The binder covers an exposed strand of the target, an RNase H type-1 domain-containing protein from Chloroflexota, along with the largely hydrophobic patches on either side of it.

Target sequence: MMTLLLLQVDGTPGTMPRGIAGLGIVVRSATGAVLAWSCERAPAMSNNEAEYQAVIAGLMFVIRHYPGSRVRCLTDSRIVVDQLAGRHAVRAAVLQPLHMRAQELVRQHGRVTFLAIPRELNRLADALAWEALDGRDWLACAVNRHHAM

Starting minibinder, 66 residues: ERMLKVKPAILEGEPYLAIPMDPEGNKIIAVLAKHLKKNQKIAEEVLKKGEIELTEEEVESILSEQ

The predicted pose of the binder on its target:
Amino acid sequence: MMTLLLLQVDGTPGTMPRGIAGLGIVVRSATGAVLAWSCERAPAMSNNEAEYQAVIAGLMFVIRHYPGSRVRCLTDSRIVVDQLAGRHAVRAAVLQPLHMRAQELVRQHGRVTFLAIPRELNRLADALAWEALDGRDWLACAVNRHHAM
Amino acid sequence: ERMLKVKPAILEGEPYLAIPMDPEGNKIIAVLAKHLKKNQKIAEEVLKKGEIELTEEEVESILSEQ
């Protein structure tokens, strides 16, 4: 199967470091239509850890639900993209196991590329990441409010 | 058999089926309702009733549609 998907991801540790990050995941068709989205919580102490966790969660999502797809993974973290593309070394000890896990998932899926995008183009994934941390009745109201504006 | 509460969610004017994947609410997956051809009747029922309990097998069928 040769379906191209855009996998947008974002991770945030929130305004106060609590050891938990919110992760937002958006799967779009090649034309930009949102096919699926997800939000979840994961352990992270820093922005870079949260961004890696979001990549990992997004890759796990497409491996399970869109097997055989070609995936362009989009994130607003240039550092994570450069490290996953092999352009920069991963020197921080805390990031090395996350980088290794992401690379394992890339190998498992087989057709993944990474692209850094401006933060302004990643607003839905960012909203979902925040919703995972702070949502109350998030299913209809919070996500709809962010996009109705 | 474990039942999962599936609700509608609206994003950019389009309805999705939102599925909590764990009881603590740590992970939710939402899929575009109009793409559910095999499960079209279930999608219509969720959108009409506002909440339906589905089995894990029914949820997996929904999540595996492409």
């Amino acid at each position: 199967m040769m379906t191209l998907l855009l996998l947008q991801v974002d991770g945030t540790p929130g305004t106060m470091p609590r050891g938990i990050a919110g992760l937002g995941i958006v799967v779009r068709s090649a034309t930009g239509a949102v096919l699926a989205w997800s939000c979840e919580r994961a352990p992270a102490m820093s922005n870079n850890e949260a961004e890696y966790q979001a990549v990992i969660a997004g890759l796990m999502f497409v491996i399970r639900h869109y097997p055989g797809s070609r995936v362009r993974c989009l994130t607003d973290s240039r550092i994570v993209v450069d490290q996953l593309a092999g352009r920069h070394a991963v020197r921080a000890a805390v990031l090395q196991p996350l980088h290794m896990r992401a690379q394992e998932l890339v190998r498992q899926h087989g057709r993944v590329t990474f692209l850094a995008i401006p933060r302004e183009l990643n607003r839905l994934a960012d909203a979902l990441a925040w919703e995972a941390l702070d949502g109350r009745d998030w299913l209809a109201c919070a996500v709809n409010r962010h996009h109705a504006m | 058999e474990r039942m999962l509460k599936v609700k509608p969610a609206i994003l950019e004017g389009e309805p999705y089926l939102a599925i909590p994947m764990d009881p603590e609410g740590n992970k939710i997956i939402a899929v575009l309702a109009k793409h559910l051809k095999k499960n079209q009747k279930i999608a219509e029922e969720v959108l009409k009733k506002g909440e339906i309990e589905l089995t894990e097998e029914e949820v997996e069928s929904i999540l595996s549609e492409q």

The binder's third strand and the loop before it form backbone hydrogen bonds with target Leu35, Trp37, Cys39 and Arg41. Its first two strands lie over target Val34, Trp37 and Leu124, while its second helix reaches target Arg64 and His65. All structures here are computed, and every verdict on binding is predicted from a modelled interface, not measured. Each step makes one mutation in the incumbent, the best design so far.

The first step changes binder Ile28 to Tyr. This third-strand isoleucine rests against target Trp138 and Leu139, while its backbone bonds to target Ser38 and Cys39. The variant is predicted to bind worse, and the starting design stays. The model cannot place it reliably, so its contacts are unknown, but a long aromatic side chain may be too bulky for this spot.

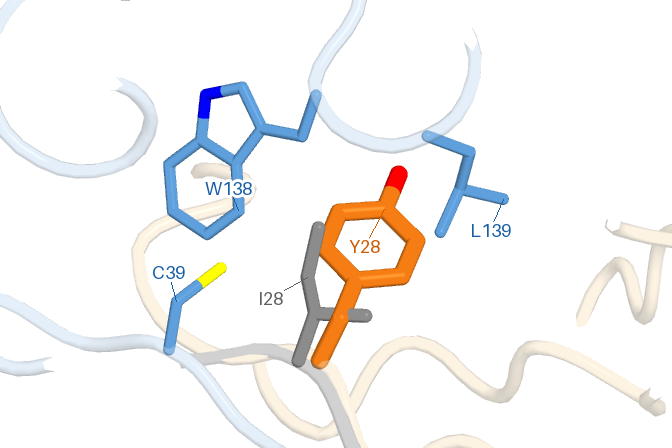
Binder Ile28 to Tyr beside target Cys39, Trp138 and Leu139, with the old side chain gray, the new one orange and target residues blue. In every panel, a dashed line is a polar contact in that particular model; the description keeps to bonds found in a majority of the models.

Further along that strand, binder Ala30 goes to Gly. The alanine both touches target Trp37 and pairs with its backbone. The modelled interaction gets stronger, and Gly30 is carried forward. The backbone bond survives and binder Ile28 now meets target Trp37, although binder Leu11 and Leu32 lose touch with target Val34 and Leu35, respectively. Removing the methyl group probably lets the strand settle more closely around the tryptophan.

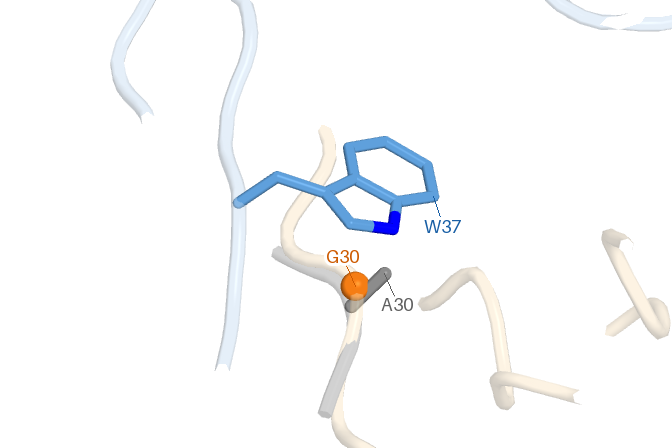
Binder Ala30 to Gly next to target Trp37.

Binder Gly30 to Leu puts a branched side chain where the incumbent has only its backbone bond to target Trp37. The modelled interface deteriorates sharply, so glycine remains. No trustworthy arrangement of the complex emerges. With glycine ahead of alanine and leucine far behind glycine, the likely explanation is a lack of room for a side chain.

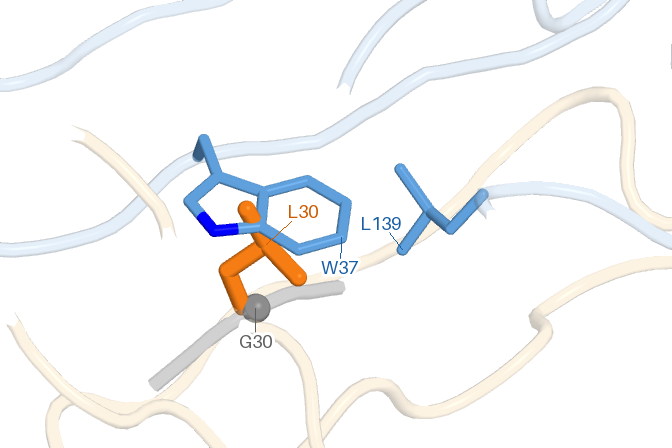
Binder Gly30 to Leu, laid onto the earlier design's pose, with target Trp37 and Leu139.

On the second strand, binder Ala18 touches target Trp37 and Trp138, and this step changes it to Met. Predicted binding is worse, and the alanine is kept. The binder shifts, leaving methionine against Trp37 but away from Trp138, and bringing binder Ile10 to target Val143. The longer side chain seems to displace the binder from a site that a methyl group already fills.

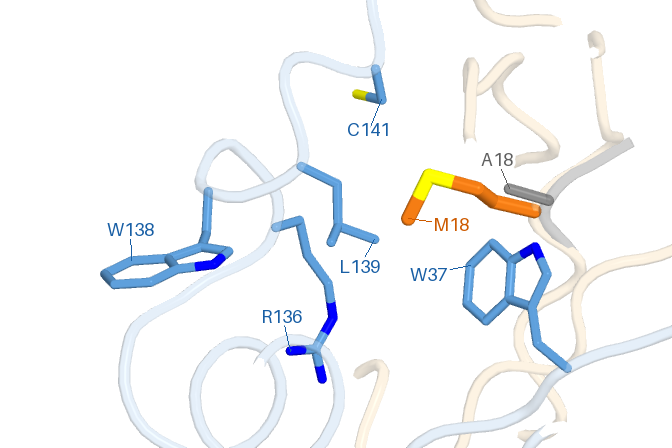
Binder Ala18 to Met among target Trp37, Trp138 and Leu139.

Binder Asn26 to Phe alters the loop residue whose backbone pairs with that of target Arg41. The modelled interaction gets much weaker, and the incumbent stands. The variant's position on the target is too uncertain to give contacts. Asparagine readily adopts turn conformations that phenylalanine disfavors, so the mutation may distort the entry to the third strand, or the ring may simply not fit.

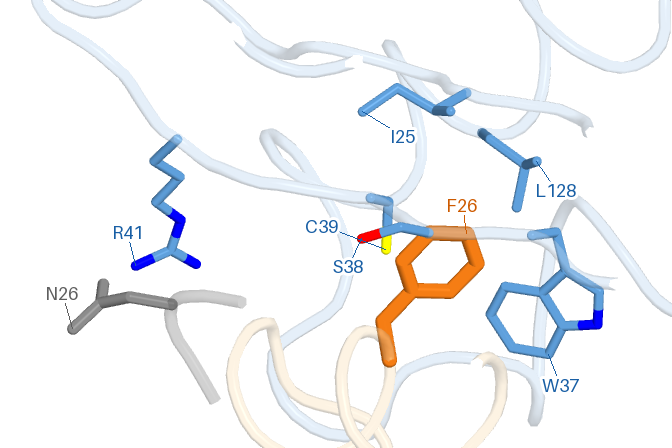
Binder Asn26 to Phe, laid onto the earlier design's pose, near target Ile25, Cys39, Arg41 and Leu128.

The next step takes binder Ile29 to Leu, at a third-strand position that leans against target Phe61. This variant is predicted to bind far worse and is dropped. The model finds no dependable placement for it. Since the two residues are the same size, shape is the likely issue: isoleucine branches next to the backbone, which suits a strand and may present a better surface to the phenylalanine.

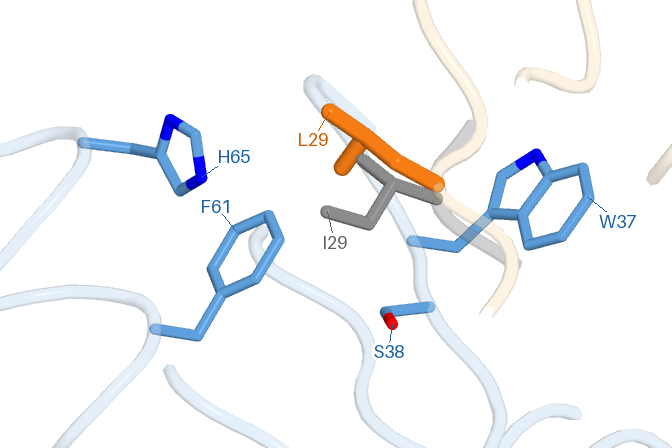
Binder Ile29 to Leu with target Trp37, Ser38, Phe61 and His65.

Binder Tyr16 to Phe removes a hydroxyl from the second strand. The tyrosine lies against target Val34 and Trp37 and hydrogen-bonds to the Val34 backbone. The modelled interface improves greatly, making this the incumbent. Phenylalanine keeps both nonpolar contacts without the hydrogen bond, while binder Leu63 no longer rests against target His65. The hydroxyl may have cost more to strip of water than its bond repaid, though the contacts alone do not explain so large a gain.

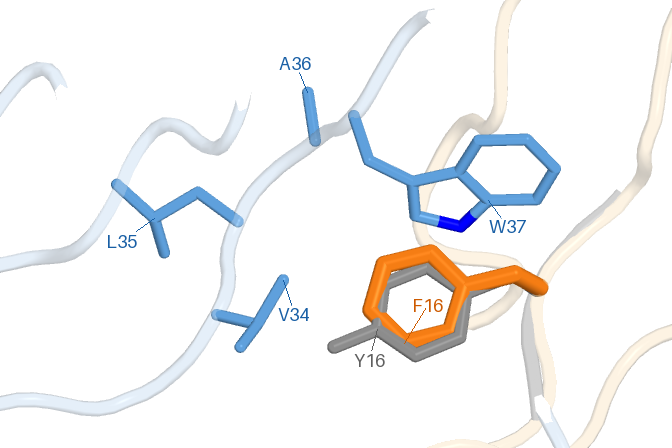
Binder Tyr16 to Phe along target Val34, Leu35, Ala36 and Trp37.

Binder Lys27, which lies alongside target Glu40 at the start of the third strand, is mutated to Asn. The modelled interaction becomes far weaker, and lysine stays. Asparagine still touches Glu40 and adds a hydrogen bond to the backbone of target Arg41, but binder Asn26 trades its own backbone bond with Arg41 for a simple contact. That exchange plausibly loosens the end of the strand pairing.

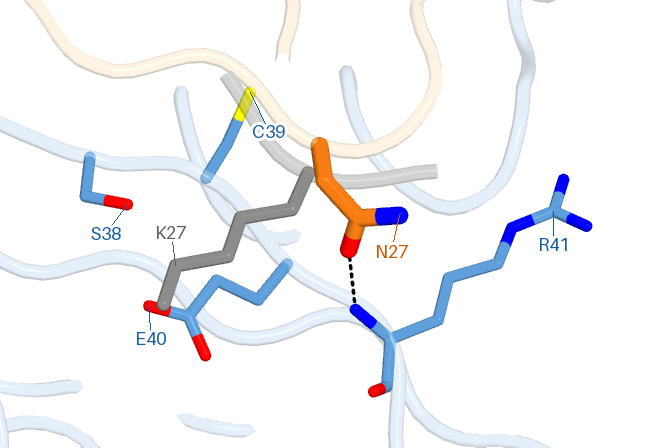
Binder Lys27 to Asn opposite target Ser38, Cys39, Glu40 and Arg41.

In the first strand, binder Lys7 to Arg replaces a residue that forms a salt bridge with target Asp137. The result is predicted to bind much worse and is set aside. Arginine lies against target Trp138 instead, the binder moves, and the salt bridge from binder Glu60 to target Arg64 also disappears. Although the charge is unchanged, the broad guanidinium group may favor a seating that compromises distant contacts.

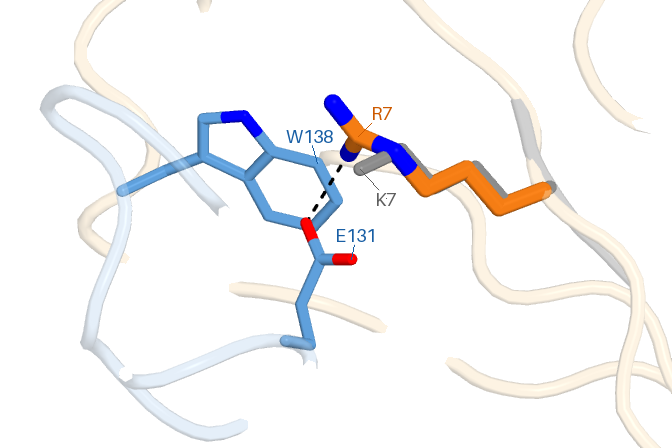
Binder Lys7 to Arg, with the old binder laid onto the new pose, near target Glu131 and Trp138.

Binder Ile28 to Val shortens a side chain that now touches target Trp37, at a position whose backbone bonds to target Ser38 and Cys39. Predicted binding is about the same, so the incumbent keeps isoleucine. Valine preserves those interactions and also meets target Cys39 and Trp138, while binder Gln66 gains a hydrogen bond to target Tyr66. Either compact, beta-branched residue apparently fits where tyrosine does not.

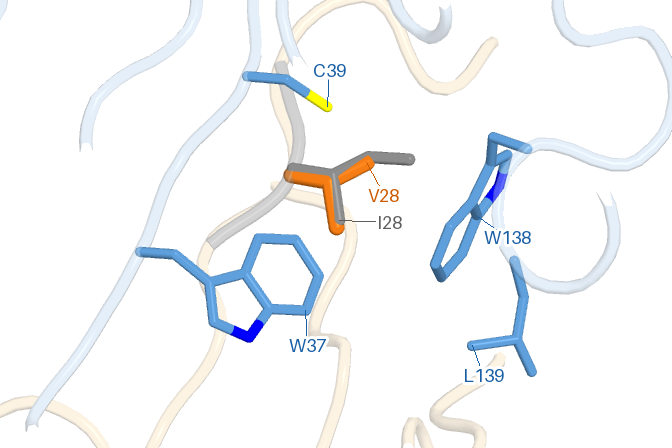
Binder Ile28 to Val among target Trp37, Cys39, Trp138 and Leu139.

Binder Glu12, a loop residue salt-bridged to target Arg28, changes to Asp. The modelled interaction is essentially unchanged, and glutamate is retained. The shorter acid loses the bridge and only grazes target His147, which suggests that this charge pair contributes little in the current design.

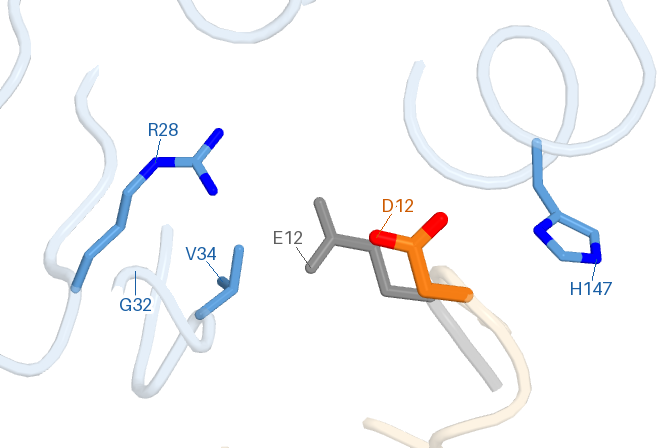
Binder Glu12 to Asp near target Arg28, Val34 and His147.

With binder Phe16 to Leu, an aliphatic side chain replaces the ring that covers target Val34 and Trp37. The modelled interface deteriorates severely, leaving Phe16 in place. The variant cannot be positioned with any certainty. Hydrophobicity alone appears insufficient here, and the patch probably needs the reach and flat face of an aromatic ring.

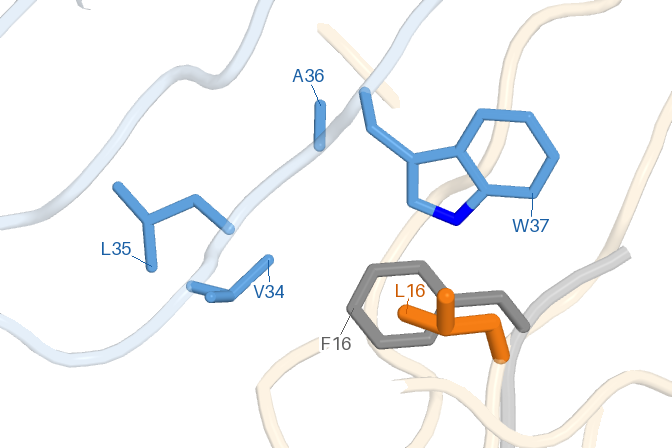
Binder Phe16 to Leu along target Val34, Leu35, Ala36 and Trp37.

Binder Leu11 to Val trims a first-strand residue in contact with target Trp37, Leu124 and Val143. The design is predicted to bind better and becomes the incumbent. Valine keeps those partners and adds target Val34, while binder Phe16 reaches target Leu35 and binder Ala18 reaches target Leu139. A smaller residue with a strong preference for strands may let the whole sheet sit more snugly.

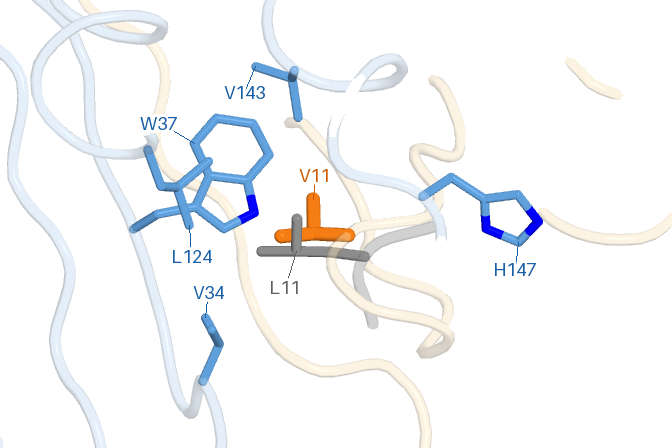
Binder Leu11 to Val among target Val34, Trp37, Leu124 and Val143.

Its neighbour, binder Ile10, rests against target His147 and is mutated to Glu. The modelled interface holds about level, and the mutation is not adopted. Glutamate makes only glancing contact with target Val143 and Asn144. Tolerance of such different chemistry suggests a partly exposed position at the rim.

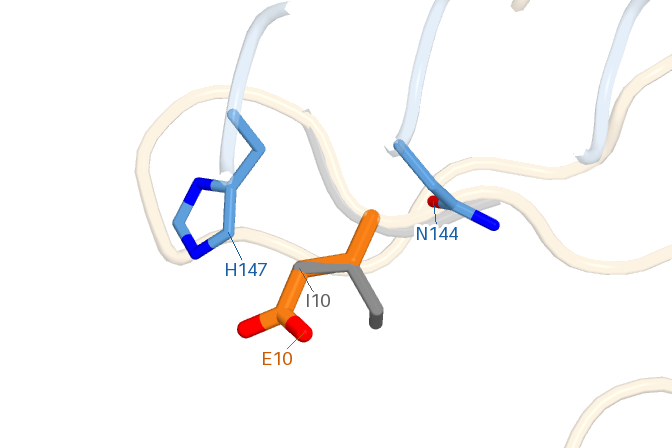
Binder Ile10 to Glu beside target Asn144 and His147.

Binder Glu12 to Gly removes a side chain that, in this incumbent, both pairs with target Arg28 and touches target Val34. The modelled interaction gets weaker, so Glu12 stays. Glycine merely brushes target His147, and binder Ala18 loses target Leu139. Because aspartate gives up the salt bridge at no evident cost in the earlier design, the lost nonpolar contacts or a more flexible loop are likelier causes than charge alone.

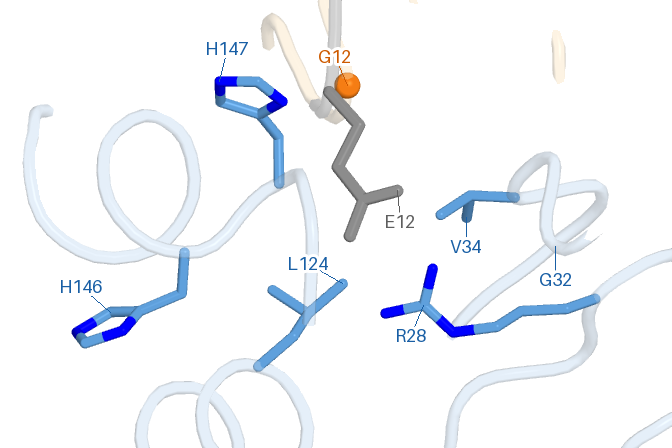
Binder Glu12 to Gly near target Arg28, Val34, Leu124 and His147.

The following step changes binder Ile29 to Tyr, again at the contact with target Phe61. Predicted binding is far worse, and isoleucine remains. Tyrosine touches target Ser38 and His65 as well as Phe61, but binder Ile28 loses target Trp138. The ring may wedge the strand out of position despite its added contacts, and like leucine it lacks isoleucine's beta branch.

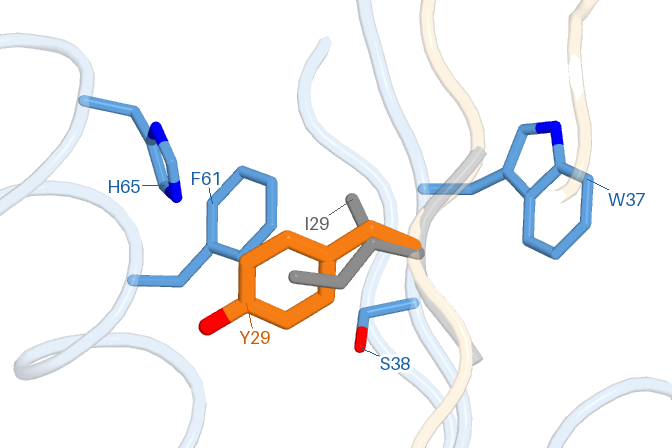
Binder Ile29 to Tyr with target Trp37, Ser38, Phe61 and His65.

Binder Lys27 to Asn is now tried in the Val11 incumbent, where the lysine both lies against target Glu40 and forms a salt bridge with it. The modelled interface deteriorates, and lysine is kept. Asparagine stays in contact with Glu40 without the charge pairing, and binder Asn26 again touches target Arg41 but loses its backbone bond. That loss occurs in both designs, pointing to frayed strand pairing as a shared cause.

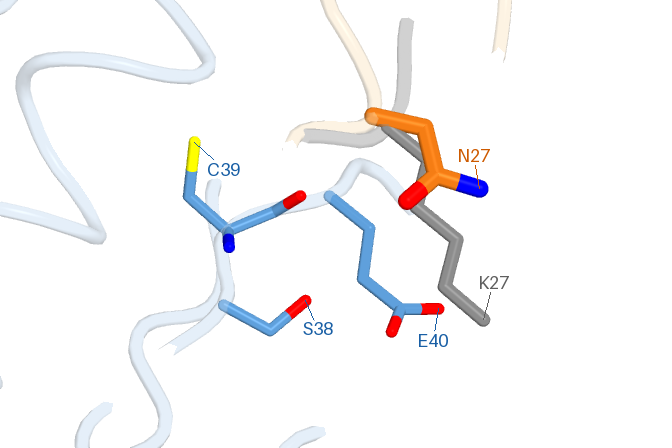
Binder Lys27 to Asn opposite target Ser38, Cys39 and Glu40.

Binder Ile19 to Ala shrinks a second-strand residue that has no consistent contact with the target. The variant is predicted to bind much worse, and the incumbent is unchanged. The model yields no reliable complex, and interface contacts do not explain the result. The isoleucine may support the binder's own core and thereby hold its sheet in shape.

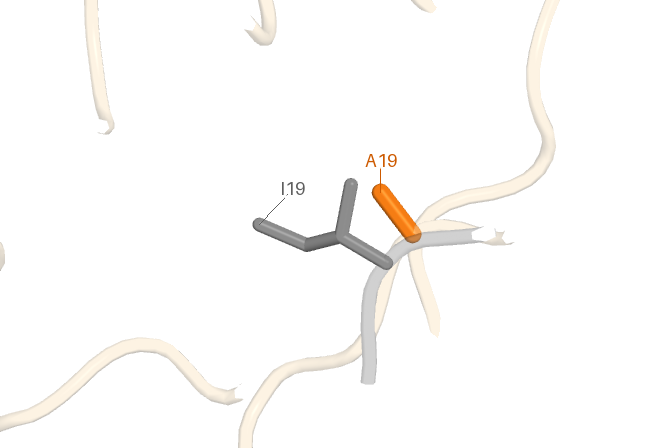
Binder Ile19 to Ala, laid onto the earlier design's pose, with no target residue close enough to be drawn.

The best design overall combines Ala30 to Gly, Tyr16 to Phe and Leu11 to Val. It is predicted to bind far better than the start, and its interface is modelled with confidence.

Final sequence: ERMLKVKPAIVEGEPFLAIPMDPEGNKIIGVLAKHLKKNQKIAEEVLKKGEIELTEEEVESILSEQ

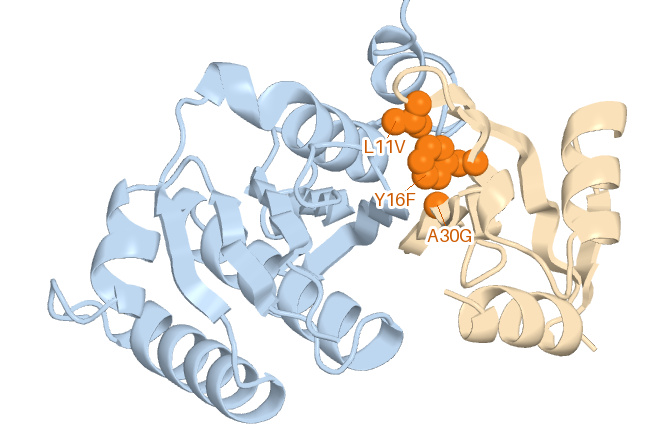
The whole final complex, with the target pale blue, the binder pale orange and the side chains that differ from the start as orange spheres.

On this target, the predictions favor a binder strand paired closely with the target backbone from Trp37 to Arg41. Along that stretch of the binder, they prefer Asn26 in the entry loop, Lys27 opposite target Glu40, isoleucine or valine at position 28, Ile29 against target Phe61, and Gly30 beside target Trp37.

Next to the pairing, they favor a close hydrophobic fit around target Val34 and Trp37, supplied by an aromatic ring without a hydroxyl at binder position 16, a compact valine at 11 and a small alanine at 18. Binder Lys7 is preferred to arginine near target Trp138, and binder Ile19 is worth keeping, probably for the fold. The rim is more forgiving, since binder position 10 accepts glutamate and position 12 accepts either acid, though it fares worse as glycine. The salt bridge from binder Glu60 to target Arg64 is present in the final model, but no mutation tests it directly.

The predictions argue against added bulk at binder positions 18, 26, 28, 29 and 30, and against changes that break the backbone bond to target Arg41. They also warn against assuming that a similar residue will serve: leucine at binder position 16 or 29 keeps the site hydrophobic, yet is predicted to bind far worse.